Substitutions in an antibody Fv against a Sphingomonadaceae DUF6950 domain-containing protein

Target sequence: MELGEYLRVKRPAWDWQTHDCSRWLDRWLVLRGHASAMEATGIVYDSERSAIRTIVLGRGLLPLWQRGMEAIGLPVVDEPQVGDAAILNAPTDDGHNRTTGIWTGQRWASVHRHGLICAPGDPLMIWRV

Starting Fv: VH: QVQLQESGPGLVKPSETLSLTCTVSGFEDYYYEDHWVRQAPGKGLEWLGVINQYGRAYYNTPFTSRLTISVDTSKNQFSLKLSSVTAADTAVYYCARTDLFLGDHWGQGTLVTVSS VL: EIVLTQSPDFQSVTPKEKVTITCRASQSVWKSLHWYQQKPDQSPKLLIKHASELASGIPSRFSGSGSGTDFTLTINSLEAEDAATYYCQQSRSFPYTFGQGTKLEIK

Predicted complex (target, then binder):
Amino acid sequence: MELGEYLRVKRPAWDWQTHDCSRWLDRWLVLRGHASAMEATGIVYDSERSAIRTIVLGRGLLPLWQRGMEAIGLPVVDEPQVGDAAILNAPTDDGHNRTTGIWTGQRWASVHRHGLICAPGDPLMIWRV
Amino acid sequence: QVQLQESGPGLVKPSETLSLTCTVSGFEDYYYEDHWVRQAPGKGLEWLGVINQYGRAYYNTPFTSRLTISVDTSKNQFSLKLSSVTAADTAVYYCARTDLFLGDHWGQGTLVTVSS
Amino acid sequence: EIVLTQSPDFQSVTPKEKVTITCRASQSVWKSLHWYQQKPDQSPKLLIKHASELASGIPSRFSGSGSGTDFTLTINSLEAEDAATYYCQQSRSFPYTFGQGTKLEIK
Repeated sequence: MELGEYLRVKRPAWDWQTHDCSRWLDRWLVLRGHASAMEATGIVYDSERSAIRTIVLGRGLLPLWQRGMEAIGLPVVDEPQVGDAAILNAPTDDGHNRTTGIWTGQRWASVHRHGLICAPGDPLMIWRV
Repeated sequence: QVQLQESGPGLVKPSETLSLTCTVSGFEDYYYEDHWVRQAPGKGLEWLGVINQYGRAYYNTPFTSRLTISVDTSKNQFSLKLSSVTAADTAVYYCARTDLFLGDHWGQGTLVTVSS
Repeated sequence: EIVLTQSPDFQSVTPKEKVTITCRASQSVWKSLHWYQQKPDQSPKLLIKHASELASGIPSRFSGSGSGTDFTLTINSLEAEDAATYYCQQSRSFPYTFGQGTKLEIK
């Protein structure tokens, strides 16, 4: 599936059991033919509280995703290409300073409780997808 | 066919508020960002700020205290208000809309003169 | 803020010749560097996006190259209608910024 198609697909409403920024990025990885990073690390959550607990126990969103991406063999890169994944230094509605992103060639696309947005922050780490 | 048109007063008195509206037609995409750019006579292009369709805006640093950009998605419009204007704010003001892949569309621009 | 510096500020060029304009960024912008053409009394027009991608409807005599901090716009065989001011613009991070412009005149 091409990135433009994925970004235009109508997404379900935000739901900590089925759709959030981490699951959105993980689904993209699988659609591009990679293993699931979330499955590779055994990550499970079904509420805002359990998602926050998972991030805290993982020492942050970035270290959690680093372990997942390493486990599925996706390399870190210095410059993004269209479709590459990142953890971004960007504020969220929940008071966190991190979110997931996919590079469009122009902006870091991300998902928020209200839908697709472009994240304002810079990438902390980029993986070739 | 996508069209953008700036509208508003072409003359504003010093210390007053410059107010412009951009009306968009023919645009059909699920996500976009709306920009204001200006150009003083004989000078280069200056990016003022951006707003997305959800109302989240970012302003160029010199304008953070006097610039407001707003959106009315029901009318396919976005607006600029620049308070406390001086002669230095005399410029052609352009509105523009971009999508996620750098498809951009520009208005024709409107000259705003700040003069007594 | 990322500062873009263009060179030259002004160039007078004979038709059919090759023109090269450079843009240097104060820090890496990856390939998030775009080139615009602006003719007198007109809106800016996108020529090159993402450093090297030709925008829709733009003649193939225009090309772009570069990544990181150093970028080049090339016009391989200058036409009379190419007399204009050219701007580079970065979209890696807010605030978006433009170069100071390069004015081309035809001899």

The site on this DUF6950 protein centres on Trp103 to Trp108 and Leu116 to Pro123, two stretches of strand and loop, together with helical Leu7 and Arg8 and loop residues Glu79 and Pro80. Binder residues are labelled heavy or light and numbered sequentially along each chain. Every structure and binding effect described here is computed, not measured.

Round 1 changes heavy Tyr31 to Asp and light Ser91 to Asp. The tyrosine lies against target Leu116, Ile117 and Cys118 and hydrogen-bonds to the Cys118 backbone; the serine grazes target Gln106. With these tried, binding drops sharply, per model. No reliable pose emerges. Burying new charges may be the cost, though neither can be singled out. The starting design remains the incumbent, the best so far.

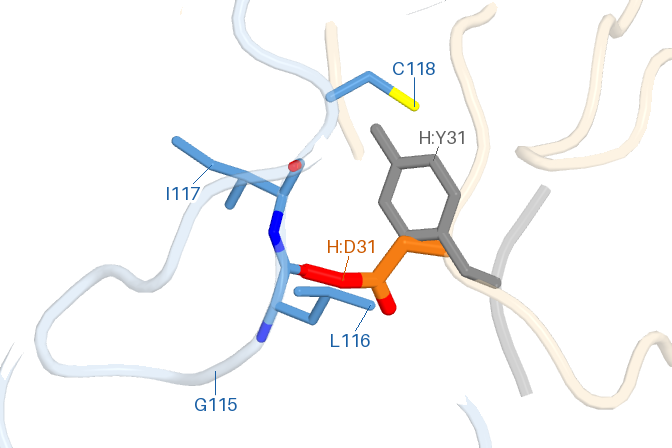
Heavy Tyr31 to Asp, old side chain gray and new orange, with target Leu116, Ile117 and Cys118 in blue. These views use one predicted model apiece and draw its polar contacts as dashes; the discussion ignores those that don't recur across predictions.

Round 2 changes light Tyr96, which brushes target Gln106 and Arg107, to Arg. The predicted effect is reduced engagement relative to the incumbent. The arginine hydrogen-bonds to Gln106 but sits close to Arg107, and repulsion probably outweighs that bond.

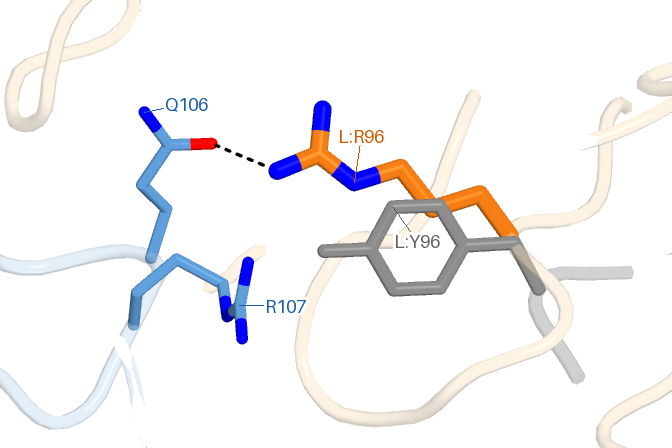
Light Tyr96 to Arg, with target Gln106 and Arg107.

Round 3 changes light Trp30 to Val and light Ser93 to Arg. The tryptophan rests on target Glu79, Pro80, Trp103, Trp108 and Pro123; the serine just reaches target Asp122. The pair enters as a large predicted regression, with no dependable pose. Valine plausibly cannot cover the patch that the indole spans, though the arginine may contribute.

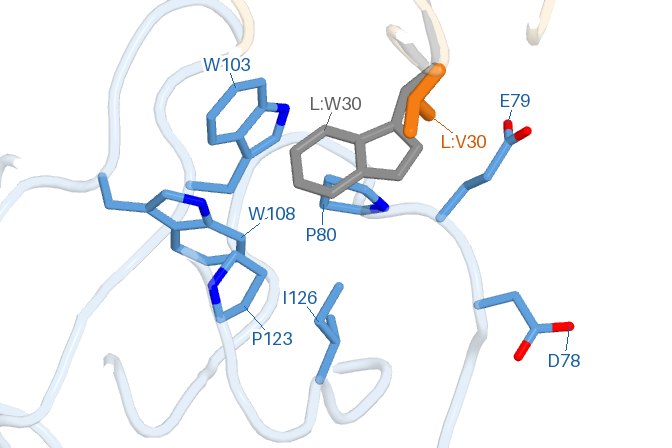
Light Trp30 to Val, laid onto the incumbent's pose, with target Pro80, Trp103, Trp108 and Pro123.

Round 4 changes heavy Leu100 to Val and light Ser91 to Ala. The leucine contacts target Thr104 and Cys118, its backbone hydrogen-bonding to Thr104; the serine skims target Gln106. Once both are made, binding is expected to stay level. Valine keeps the leucine's contacts and alanine settles against Gln106, so these modest changes seem to disturb little. The incumbent stays.

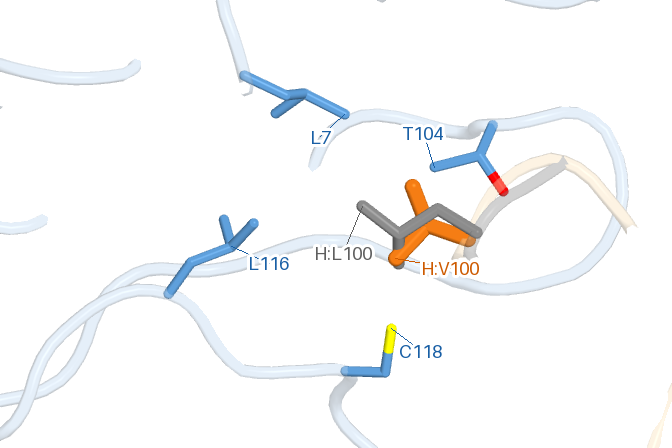
Heavy Leu100 to Val, with target Thr104 and Cys118.

Round 5 changes light Arg92 to Thr and light Ser93 to Ile, both at the fringe of target Asp122. With these tried, modelled binding falls steeply, and the Fv cannot be placed with confidence. Such faint original contacts do not explain the loss, although removing a positive charge near Asp122 could matter.

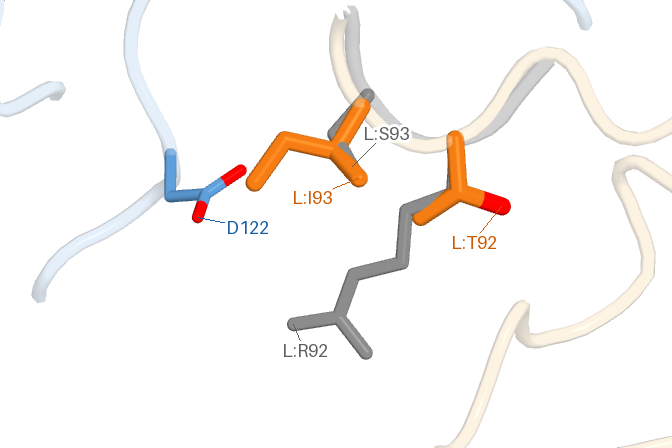
Light Arg92 to Thr and Ser93 to Ile, laid onto the incumbent's pose, with target Asp122.

Round 6 changes heavy Asn52 to Leu and light His34 to Tyr. The asparagine grazes target Ile117; the histidine has no stable target contact. Computed engagement is greatly reduced relative to the incumbent, and the pose is unresolved. The contacts offer no explanation, but a larger ring at light 34 might crowd the binder's own loops.

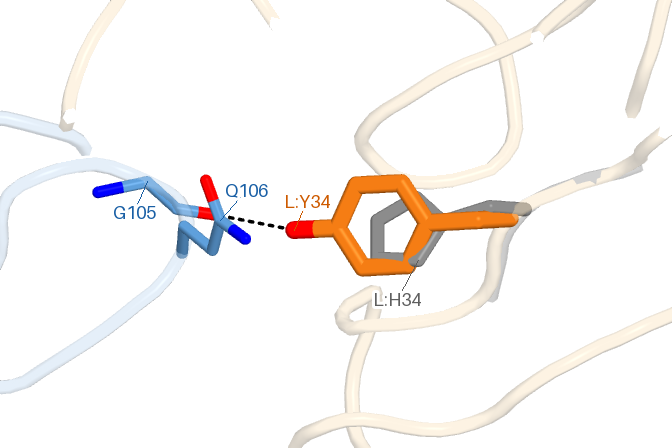
Light His34 to Tyr, with target Gly105 and Gln106.

Round 7 changes heavy Tyr30 to Glu and light Ser32 to Val. The tyrosine leans on target Leu7, Arg8 and Leu116; the serine brushes target Trp103 and Gly105. The pair enters as a predicted improvement and becomes the incumbent. Valine nestles against target Trp103 and Gln106, and heavy Tyr54 gains a hydrogen bond to the target Leu116 backbone. The glutamate finds no lasting partner, and heavy Asp29 loses its salt bridge to target Arg8. Better packing by valine is a plausible cause, but the substitutions are not tested separately.

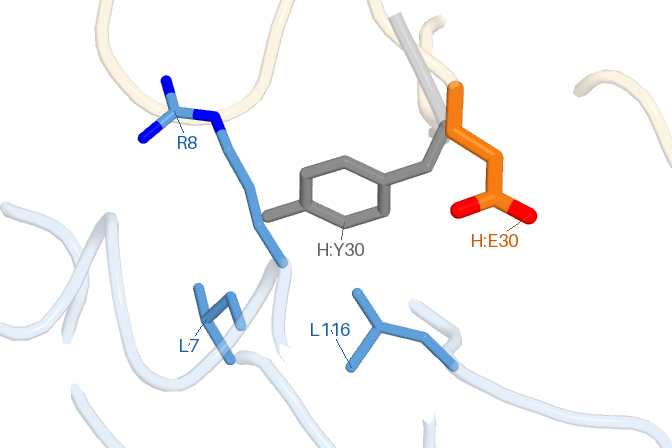
Heavy Tyr30 to Glu, with target Leu7, Arg8 and Leu116.

Round 8 changes light Val32, against target Trp103 and Gln106, to Tyr, and light Ser93, just reaching target Asp122, to Arg. Once both are made, binding is expected to fall far below the incumbent's. No trustworthy pose remains. Tyrosine may overfill the valine's space, but this arginine has now appeared in two large losses and is also suspect.

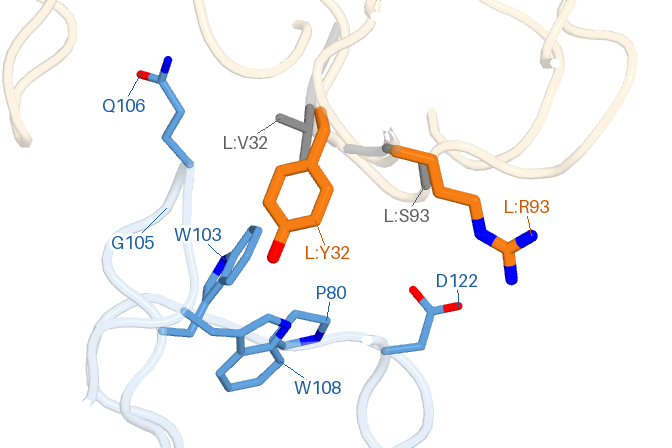
Light Val32 to Tyr and Ser93 to Arg, laid onto the incumbent's pose, with target Trp103, Gln106 and Asp122.

Round 9 changes heavy Thr98, which has no persistent target contact, to Ser. With this tried, binding holds steady, per model. Serine also stays clear of the target, so the lost methyl group seems unimportant. The incumbent stands.

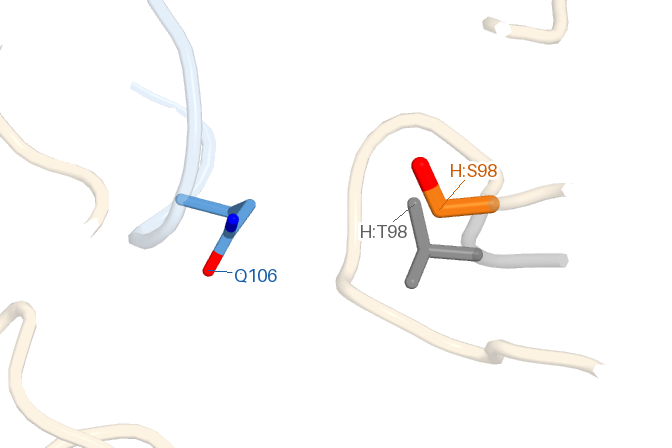
Heavy Thr98 to Ser, with target Gln106.

Round 10 changes heavy Tyr31, lying along target Leu116 to Cys118, to Trp, and light Ser93, grazing target Asp122, to Ala. Predicted engagement is comparable to that of the incumbent, which stays. Tryptophan still meets target Ile117 and Cys118 but gives up Leu116 and the backbone hydrogen bond; alanine skims target Pro120. Elsewhere, hydrogen bonds to target Thr104 and Gly105 vanish while light Ser91 bonds to target Arg107, perhaps an even trade.

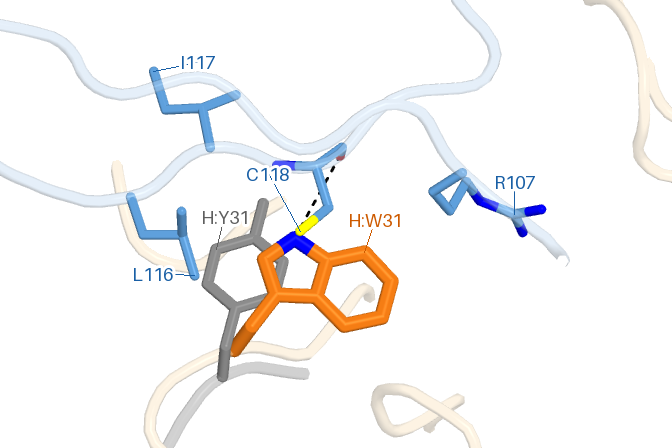
Heavy Tyr31 to Trp, with target Leu116, Ile117 and Cys118.

Round 11 changes heavy Leu100 to Ala. The leucine touches target Cys118 and hydrogen-bonds through its backbone to target Thr104. This enters as no predicted change and is not kept. Alanine loses the Cys118 contact, but its backbone bonds to both target Thr104 and Gln106. With valine also tolerated, side-chain size appears to matter little here.

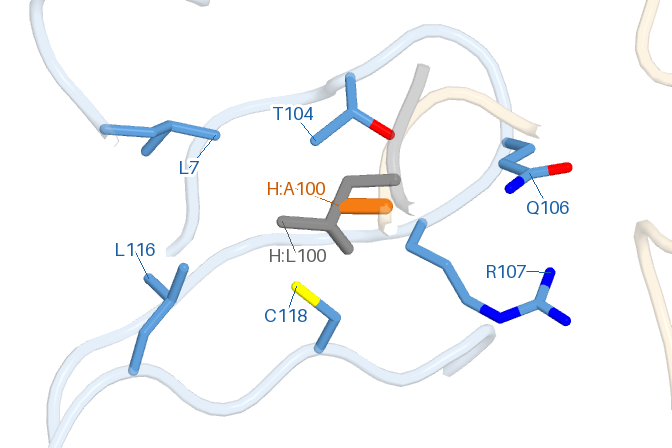
Heavy Leu100 to Ala, with target Thr104, Gln106 and Cys118.

Round 12 changes light Ser91, in faint contact with target Gln106, to Leu. Once this is made, binding is expected to increase, and the variant becomes the incumbent. The leucine's backbone hydrogen-bonds to target Arg107. Heavy Leu100 trades its hydrogen bond for packing against target Thr104 and Arg107, and heavy Asp29 regains its salt bridge to target Arg8. A backbone bond from light 91 also appears in the level rounds 10 and 11, so the gain may come from leucine's bulk reseating the interface, which alanine would be too small to do.

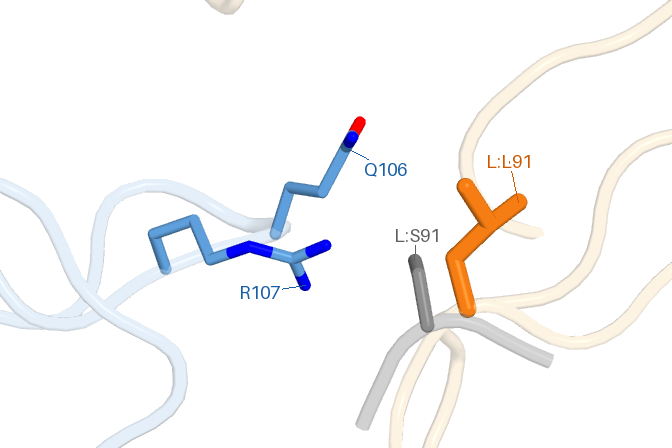
Light Ser91 to Leu, with target Gln106 and Arg107.

Round 13 changes heavy Asn52 to Phe and light Tyr96 to Phe. The asparagine now has no stable target contact, while the tyrosine hydrogen-bonds to target Arg107. With these tried, binding rises, per model, and both carry forward. Heavy Phe52 rests on target Pro120, light Phe96 lies against target Arg107, and heavy Tyr54 reaches target Ala119. Aromatic faces suit both proline rings and arginine's flat guanidinium group, so either substitution could be responsible.

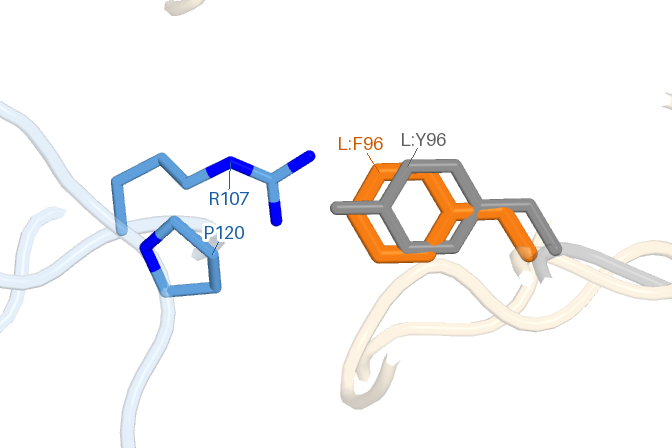
Light Tyr96 to Phe, with target Arg107 and Pro120.

Round 14 changes heavy Tyr31 to Leu and light Val32 to Thr. The tyrosine now contacts target Leu7, Leu116 and Cys118 and hydrogen-bonds to the Leu7 backbone; the valine meets target Trp103 and Gln106. Computed engagement is comparable to the incumbent's, and neither is kept. Leucine touches target Leu7 and Arg8, and threonine retains only Gln106. New contacts from heavy Phe101 to target Leu3 and light Phe96 to target Pro120 may compensate.

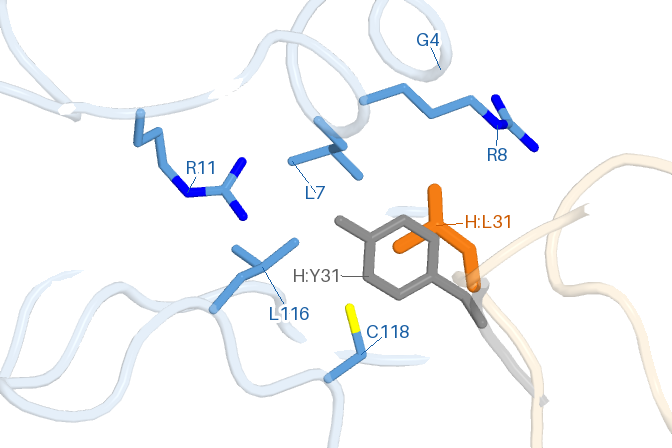
Heavy Tyr31 to Leu, with target Leu7, Arg8, Leu116 and Cys118.

Round 15 changes heavy Glu28 to Thr and light Ser52 to Thr; neither original residue consistently touches the target. The pair enters as no predicted change. Both threonines remain outside the interface, which probably explains the result, and the incumbent stands.

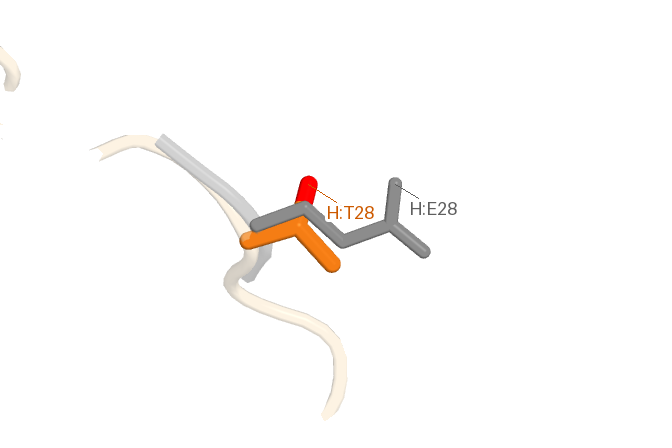
Heavy Glu28 to Thr, with no target residue near enough to draw.

Round 16 changes light Trp30, still spanning target Glu79, Pro80, Trp103, Trp108 and Pro123, to Met. Once this is made, binding is expected to decrease relative to the incumbent. Methionine holds only Pro80 and Trp103, and heavy Phe52 leaves target Pro120. A new salt bridge from heavy Glu30 to target Arg11 apparently cannot make up for the broad ring.

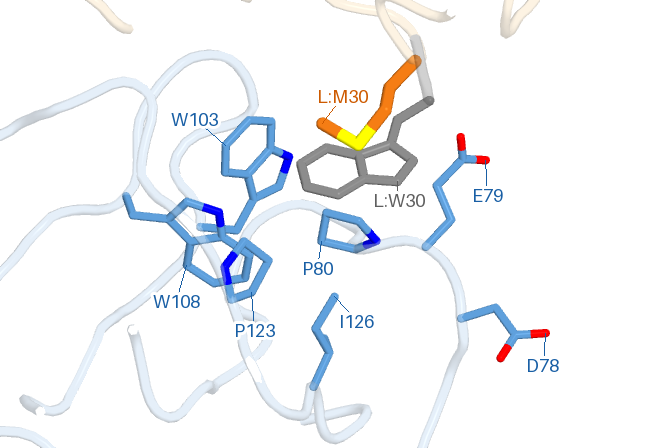
Light Trp30 to Met, with target Glu79, Pro80, Trp103, Trp108 and Pro123.

The best design is the round 13 variant, predicted to bind far better than the start. It carries heavy Tyr30 to Glu and Asn52 to Phe, with light Ser32 to Val, Ser91 to Leu and Tyr96 to Phe.

Final Fv: VH: QVQLQESGPGLVKPSETLSLTCTVSGFEDEYYEDHWVRQAPGKGLEWLGVIFQYGRAYYNTPFTSRLTISVDTSKNQFSLKLSSVTAADTAVYYCARTDLFLGDHWGQGTLVTVSS VL: EIVLTQSPDFQSVTPKEKVTITCRASQSVWKVLHWYQQKPDQSPKLLIKHASELASGIPSRFSGSGSGTDFTLTINSLEAEDAATYYCQQLRSFPFTFGQGTKLEIK

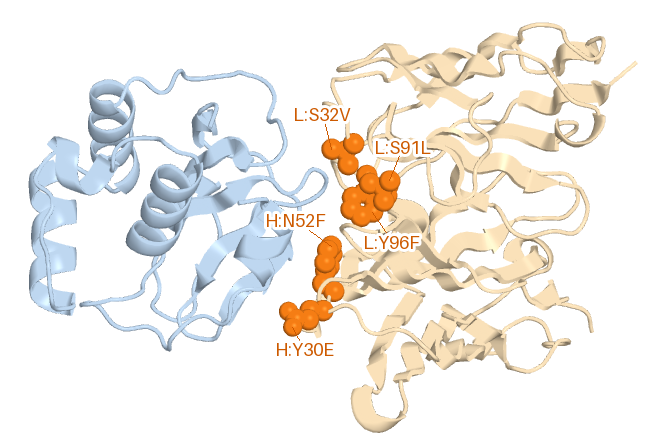
The final complex, target pale blue and binder pale orange, with side chains that differ from the start as orange spheres.

The predictions favor broad nonpolar packing on this target. They prefer tryptophan at light 30, over the target's tryptophan and proline patch, and leucine at light 91, each supported by a single substitution. Paired substitutions support a compact branched residue at light 32 and phenylalanines at heavy 52 and light 96, facing target Pro120 and Arg107. Heavy 31 accepts Tyr, Trp or Leu, and heavy 100 accepts Leu, Val or Ala. Complementary charges complete the modelled interface: heavy Asp29, heavy Glu33 and light Arg92 pair with target Arg8, Arg107 and Asp122, respectively.

The predictions disfavor shrinking light Trp30 or placing a positive charge at light 96. Aspartate at heavy 31 or light 91, tyrosine at light 32 or 34, leucine at heavy 52, bulk at light 93 and loss of light Arg92 also warrant caution, though each accompanies a large predicted loss only as part of a pair.